Designing a minibinder against hemerythrin

The starting design is a 64-residue minibinder with three helices, set against hemerythrin. All structures and binding changes here are computed, not measured in the lab.

Target sequence: MTTEALKTMSRPSTLIEWTDELAVGIQEIDDQHRLLVSILNRLHTAMYEHQGKEVAENILGELIDYTKIHFAVEESLMRILGYPEADEHKQHHEELINEVKALQEKLRNGNRSISFELLHFLRMWLTKHIMNEDQLYAPFFLSKGAVATTDNKKSIVGRLWHSVFK

Starting binder: SERSMRMAMQYARTTLSILIRGFGSSEDDVLEVLMAIKDSPDADEFMERLLDAAEAVRKRLEAQ

Folding the sequences together gives this model.
């Protein structure tokens, strides 16, 4: 672990700073990645400020919920659009979910706290997964007609969604 | 739960927005998918119906 990594782990405010280097280039996906980053940063803050085991456990539960939804979106797009590396990508998703679930169970069943080592693992996993795997699928999705940006207020889906679900 | 259903609705709207634009689809195609999912009893069924309906629309458009 480098001196810069140690300094980052000791800082109270931000585990992951969002930069354009993390952008995949599809607005809805980037919004979900931003949400996941924000949840990880909240977990870091809760741990660093000693907000309590229950607070950290609730934030971890939120992380798991949003991660499952995000992975479901990516996996569905890959399956339906025929992304060649869909099975490999899904396997990496399953591995992370299983590791995070095992941690959640340890927190609920014991006196163990989420460690900063685990936060570092999640930070590295998420940022590397976005940059090394998610960014690779974006050109493929765009070649299949996905649109990089949408105006939800004017989109066909947004308009009809409101009509059906109110 | 209410939270699970809200998250399923976010999943469905996001996935549908991306998929339907990729198919060059019409309002009738979008409505077909929405009508398939609108009465889903829980989050798991909601997501399953979305995938099935979107896949059916895509296969129809590809056959044209």
């Amino acid at each position: 672990m480098t001196t810069e990594a140690l300094k980052t782990m000791s800082r109270p405010s931000t585990l992951i700073e969002w930069t354009d280097e993390l952008a995949v280039g599809i607005q809805e996906i980037d919004d979900q990645h931003r949400l996941l980053v924000s949840i990880l940063n909240r977990l870091h803050t809760a741990m660093y400020e000693h907000q309590g085991k229950e607070v950290a456990e609730n934030i971890l539960g939120e992380l798991i919920d949003y991660t499952k939804i995000h992975f479901a979106v990516e996996e569905s797009l890959m399956r339906i659009l025929g992304y060649p590396e869909a099975d490999e990508h899904k396997q990496h998703h399953e591995e992370l979910i299983n590791e995070v679930k095992a941690l959640q169970e340890k927190l609920r069943n014991g006196n163990r706290s989420i460690s900063f080592e685990l936060l570092h693992f999640l930070r590295m996993w998420l940022t590397k997964h976005i940059m090394n795997e998610d960014q690779l699928y974006a050109p493929f999705f765009l070649s299949k007609g996905a649109v990089a940006t949408t105006d939800n207020k004017k989109s066909i889906v947004g308009r009809l969604w409101h009509s059906v679900f109110k | 739960s209410e939270r699970s259903m809200r998250m399923a609705m976010q999943y469905a709207r996001t996935t549908l927005s991306i998929l339907i634009r990729g198919f060059g689809s019409s309002e009738d195609d979008v409505l077909e998918v929405l009508m398939a999912i609108k009465d889903s009893p829980d989050a798991d069924e909601f997501m399953e119906r979305l995938l099935d309906a979107a896949e059916a629309v895509r296969k129809r458009l590809e056959a044209q």

The binder's first helix lies along the target's I69, V73, L77 and I80 and also reaches W161. Its second helix meets the target's stretch from I156 to F165, and its third sits by R79 and I80. Each variant mutates the binder and is compared with the running best, initially this design.

Does the binder bind better with L to M at position 19? Prediction: no, about the same. L19 rests against the target's L77, I80 and L81, while methionine finds no steady partner. New contacts elsewhere, including binder F23 with target L81, may compensate. The starting design stays.

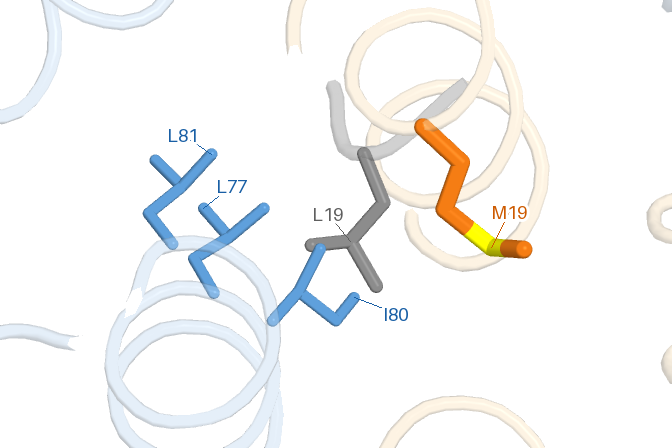
L to M at position 19 beside target L77, I80 and L81, with the old side chain gray, the new one orange and target residues blue. The close-ups each come from a single predicted structure, whose polar contacts are dashed; the text follows the consensus of the predictions, so the two can differ.

What happens to binding with R to L at position 13? Prediction: it likely stays put. Both side chains lie against the target's W161, suggesting that this contact needs no positive charge. The mutation is not kept.

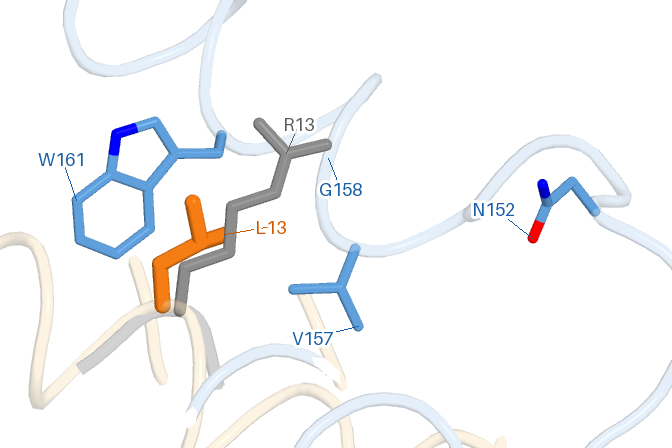
R to L at position 13, near target V157, G158 and W161.

True or false: Q to E at position 10 would favor binding. Prediction: true. Q10 has no steady target contact and glutamate only grazes the target's Y66, so the contacts do not explain the gain. This becomes the running best.

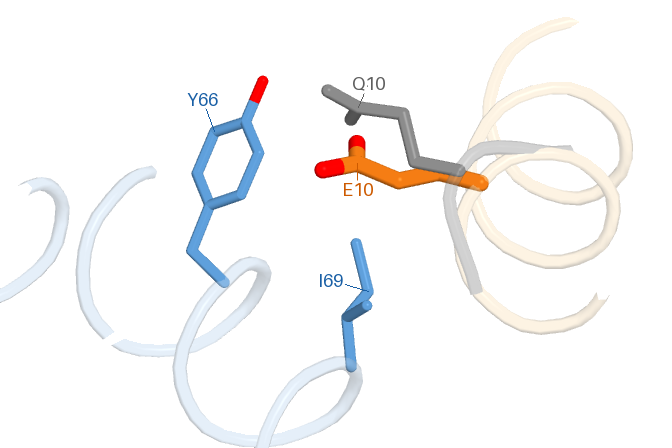
Q to E at position 10, near target Y66 and I69.

After I to E at position 20, how well does this binder bind? Prediction: probably far better than before. Isoleucine simply leans on the target's I156 and V157. Glutamate hydrogen-bonds to their backbone and to S155, plausibly capping the start of a target helix, where backbone NH groups lack partners. E20 joins E10 in the running best.

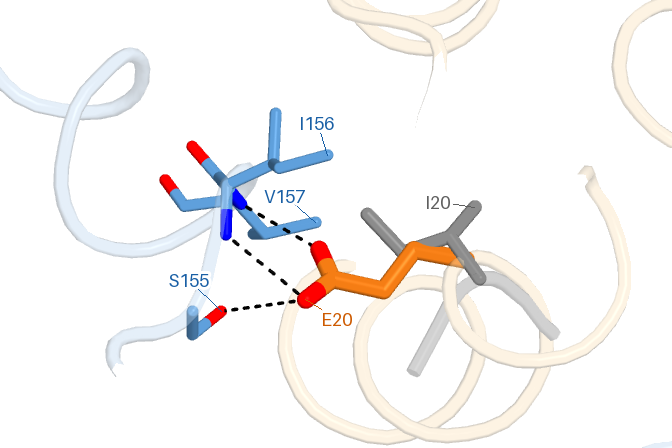
I to E at position 20, with target S155, I156 and V157.

Is the variant with M to N at position 7 and L to V at position 19 better, worse or the same? Prediction: far worse. Asparagine leaves the target's D65 and I69 to hydrogen-bond with Y66, while valine keeps leucine's partners. Binder Y11 also loses target A72 and S76. This pair alone cannot show which mutation is responsible, and both are dropped.

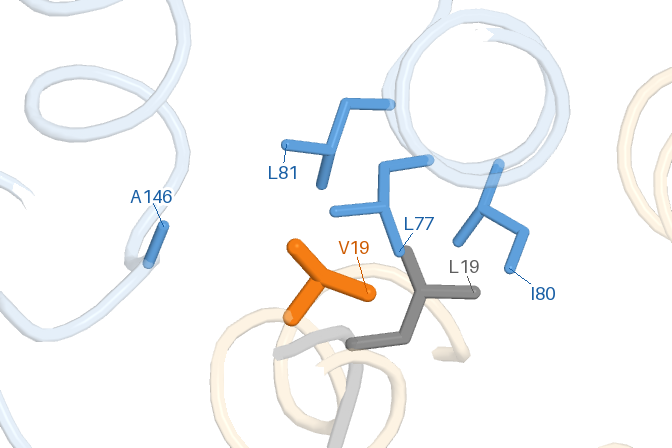
L to V at position 19, with target L77, I80 and L81.

Does combining M to Q at position 9 with E to V at position 20 reduce binding? Prediction: no, binding holds. Glutamine keeps the target's W161 but loses F165, and valine touches I156 and V157 without glutamate's hydrogen bonds. Those bonds may therefore not be the whole reason for the earlier gain, or the two mutations may offset each other. The running best is unchanged.

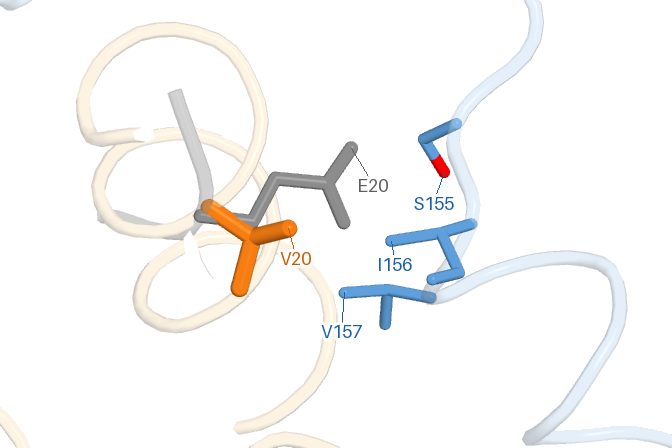
E to V at position 20, with target S155, I156 and V157.

Does the binder bind better with M to N at position 7 alone? Prediction: no, far worse. Methionine spans the target's D65 and I69, whereas the shorter, polar asparagine reaches only I69. Binder Y11 and I18 lose nonpolar contacts too. This mutation could account for the earlier pair's decline, and M7 stays.

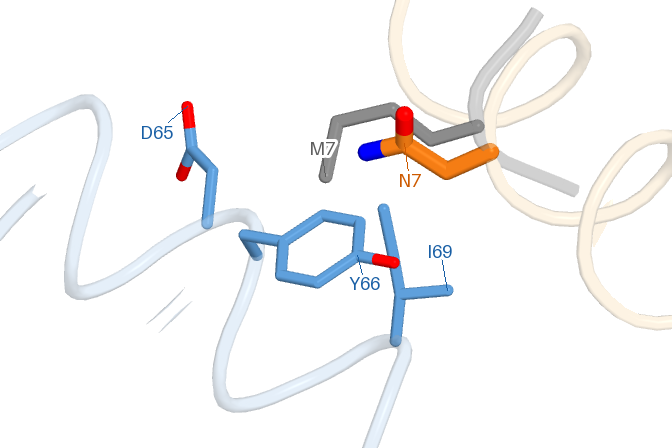
M to N at position 7, near target D65, Y66 and I69.

What happens to binding with L to V at position 34? Prediction: it likely goes down. Leucine, on the second helix, touches the target's L160, W161 and V164. Valine keeps V164 and picks up F165, but seems too short to reach the other two. L34 remains.

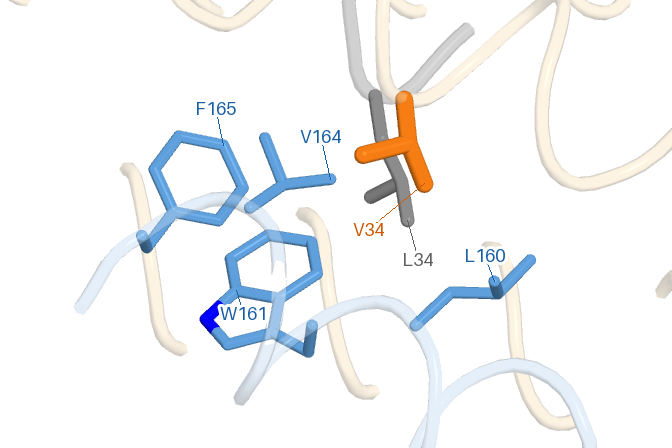
L to V at position 34, with target L160, W161, V164 and F165.

True or false: A to S at position 8 with R to K at position 13 would favor binding. Prediction: false; it would strongly disfavor binding. Neither residue at position 8 steadily touches the target, and lysine meets W161 as arginine does. Binder Y11 loses its hydrogen bond to target S76, but the contacts implicate neither mutation clearly. Both are discarded.

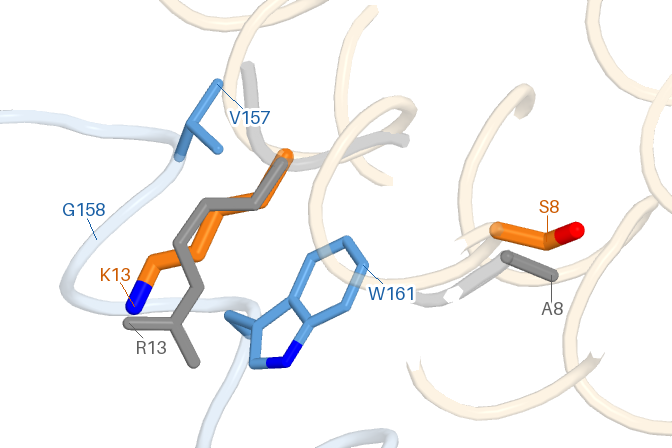
The variant with R to K at position 13 and A to S at position 8, with target V157, G158 and W161.

After M to K at position 9, how well does this binder bind? Prediction: probably far less well. Lysine retains methionine's contacts with the target's W161 and F165, but the first helix loses contacts with target I26, I69 and L81. Since neutral glutamine was tolerated in a pair, a charge beside these aromatic rings may be the problem. M9 stays.

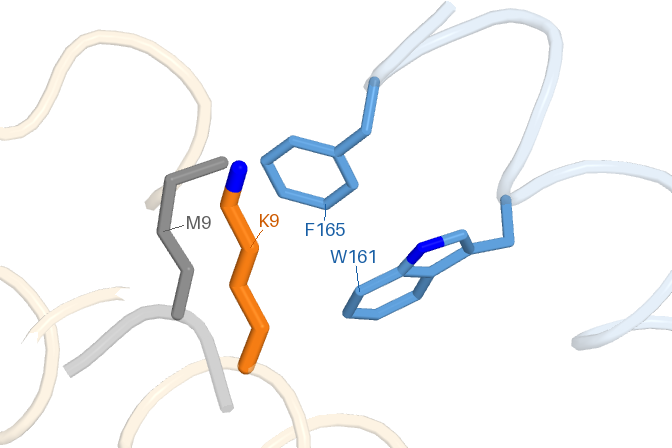
M to K at position 9, with target W161 and F165.

Is the variant with L to Y at position 19 better, worse or the same? Prediction: far worse. Of leucine's partners on the target, L77, I80 and L81, tyrosine keeps only I80. Its large, rigid ring probably fits this nonpolar patch poorly, and it is not kept.

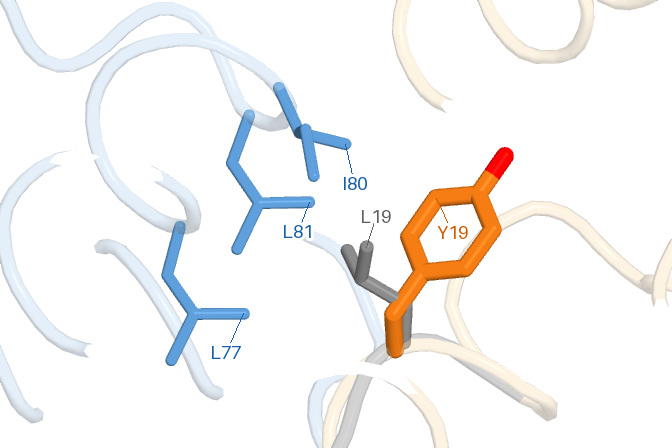
L to Y at position 19, with target L77, I80 and L81.

Does L to R at position 16 reduce binding? Prediction: yes, sharply. Leucine sits against the target's V157, and with arginine the binder cannot be placed with confidence. There are no new contacts to interpret, though a long, charged side chain would plausibly clash with this nonpolar spot. L16 remains.

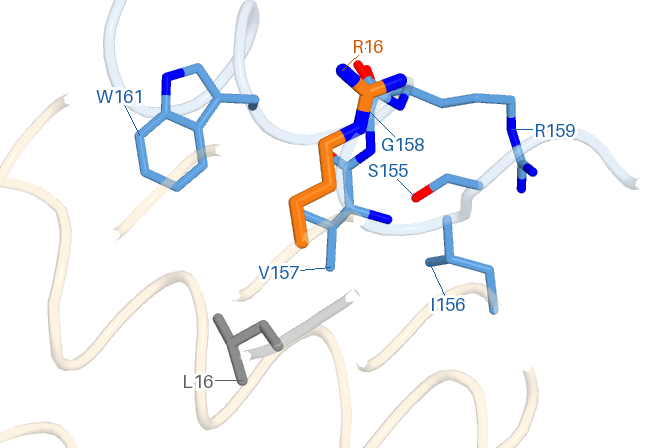
L to R at position 16, laid onto the earlier design's pose near target I156, V157 and W161.

Does the binder bind better with L to M at position 19, now that it carries E10 and E20? Prediction: no, far worse. Methionine again gives up the target's L77, I80 and L81, and binder Y11 slips off target I69. Why the cost appears only now is unclear, but a neutral result evidently need not transfer between designs. L19 stays.

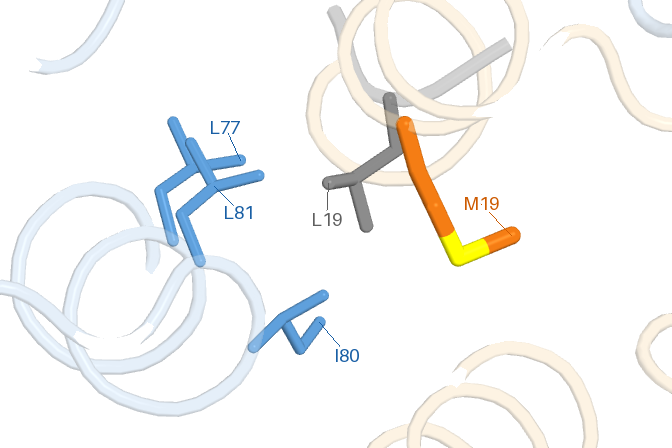
L to M at position 19 in the design carrying E10 and E20, with target L77, I80 and L81.

What happens to binding with A to L at position 12 and V to I at position 30? Prediction: it likely goes far down. Leucine touches the target's W161 as alanine does, and isoleucine keeps I156, V157 and L160. Binder D52 loses its salt bridge to target R79. The added bulk may shift the helices, but the mutations' effects cannot be separated. The pair is dropped.

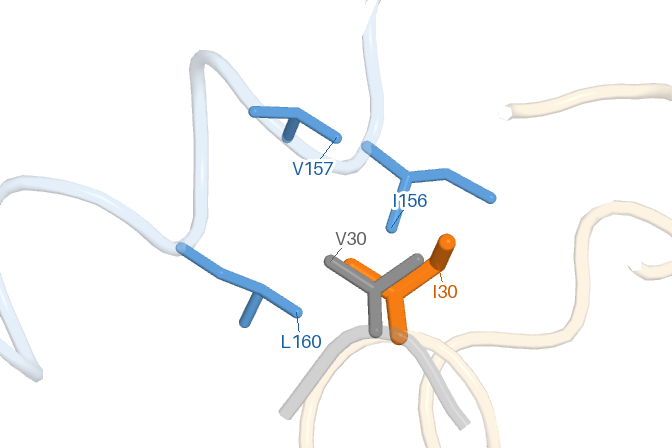
V to I at position 30, with target I156, V157 and L160.

True or false: E to T at position 27 would favor binding. Prediction: false; it would strongly disfavor binding. Glutamate lies against the target's I156 and forms a salt bridge with R159, while short, uncharged threonine only brushes them. Binder R21 also loses its salt bridge to target E28. The missing charge pairs probably explain the drop, and E27 stays.

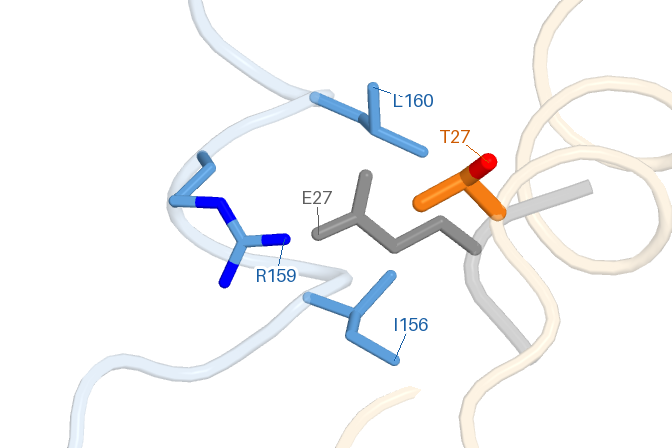
E to T at position 27, with target I156, R159 and L160.

After Y to T at position 11 and V to I at position 30, how well does this binder bind? Prediction: probably better than before. Threonine keeps the target's A72 and V73 but gives up I69 and the hydrogen bond to S76, and isoleucine now touches only I156. Meanwhile binder M7, E10 and T15 gain target K68, I69 and L77, respectively. Removing the ring may let the first helix settle closer, though neither mutation is tested alone. Both are kept.

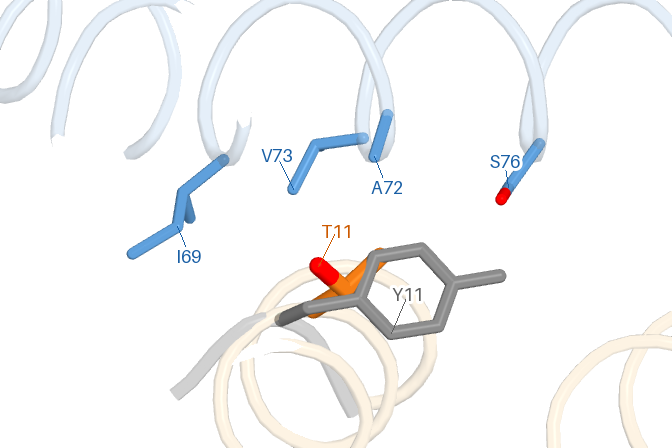
Y to T at position 11, with target I69, A72, V73 and S76.

That variant is the overall best, carrying E10, T11, E20 and I30. It is predicted to bind far better than the start, with a confidently modelled interface.

Final binder: SERSMRMAMETARTTLSILERGFGSSEDDILEVLMAIKDSPDADEFMERLLDAAEAVRKRLEAQ

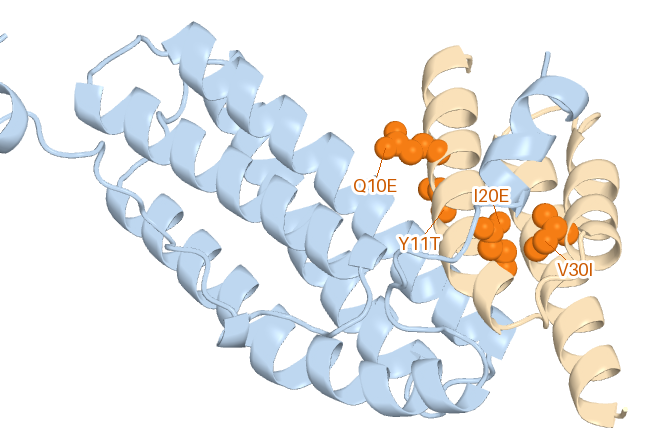
The final complex, with the target pale blue, the binder pale orange and side chains that differ from the start as orange spheres.

The predictions favor a binder that covers this target's nonpolar patches with well-fitted side chains: M7 against I69, L16 near V157, L19 against L77, I80 and L81, and M9 and L34 around W161. At the polar sites, they favor E27 opposite the target's R159 and E20 by S155, although valine at position 20 holds up alongside Q9. They also favor glutamate at position 10, and a small threonine at 11 together with isoleucine at 30. They argue against positive charge at binder positions 9 and 16, shorter side chains at 7, 27 and 34, and methionine or tyrosine at 19.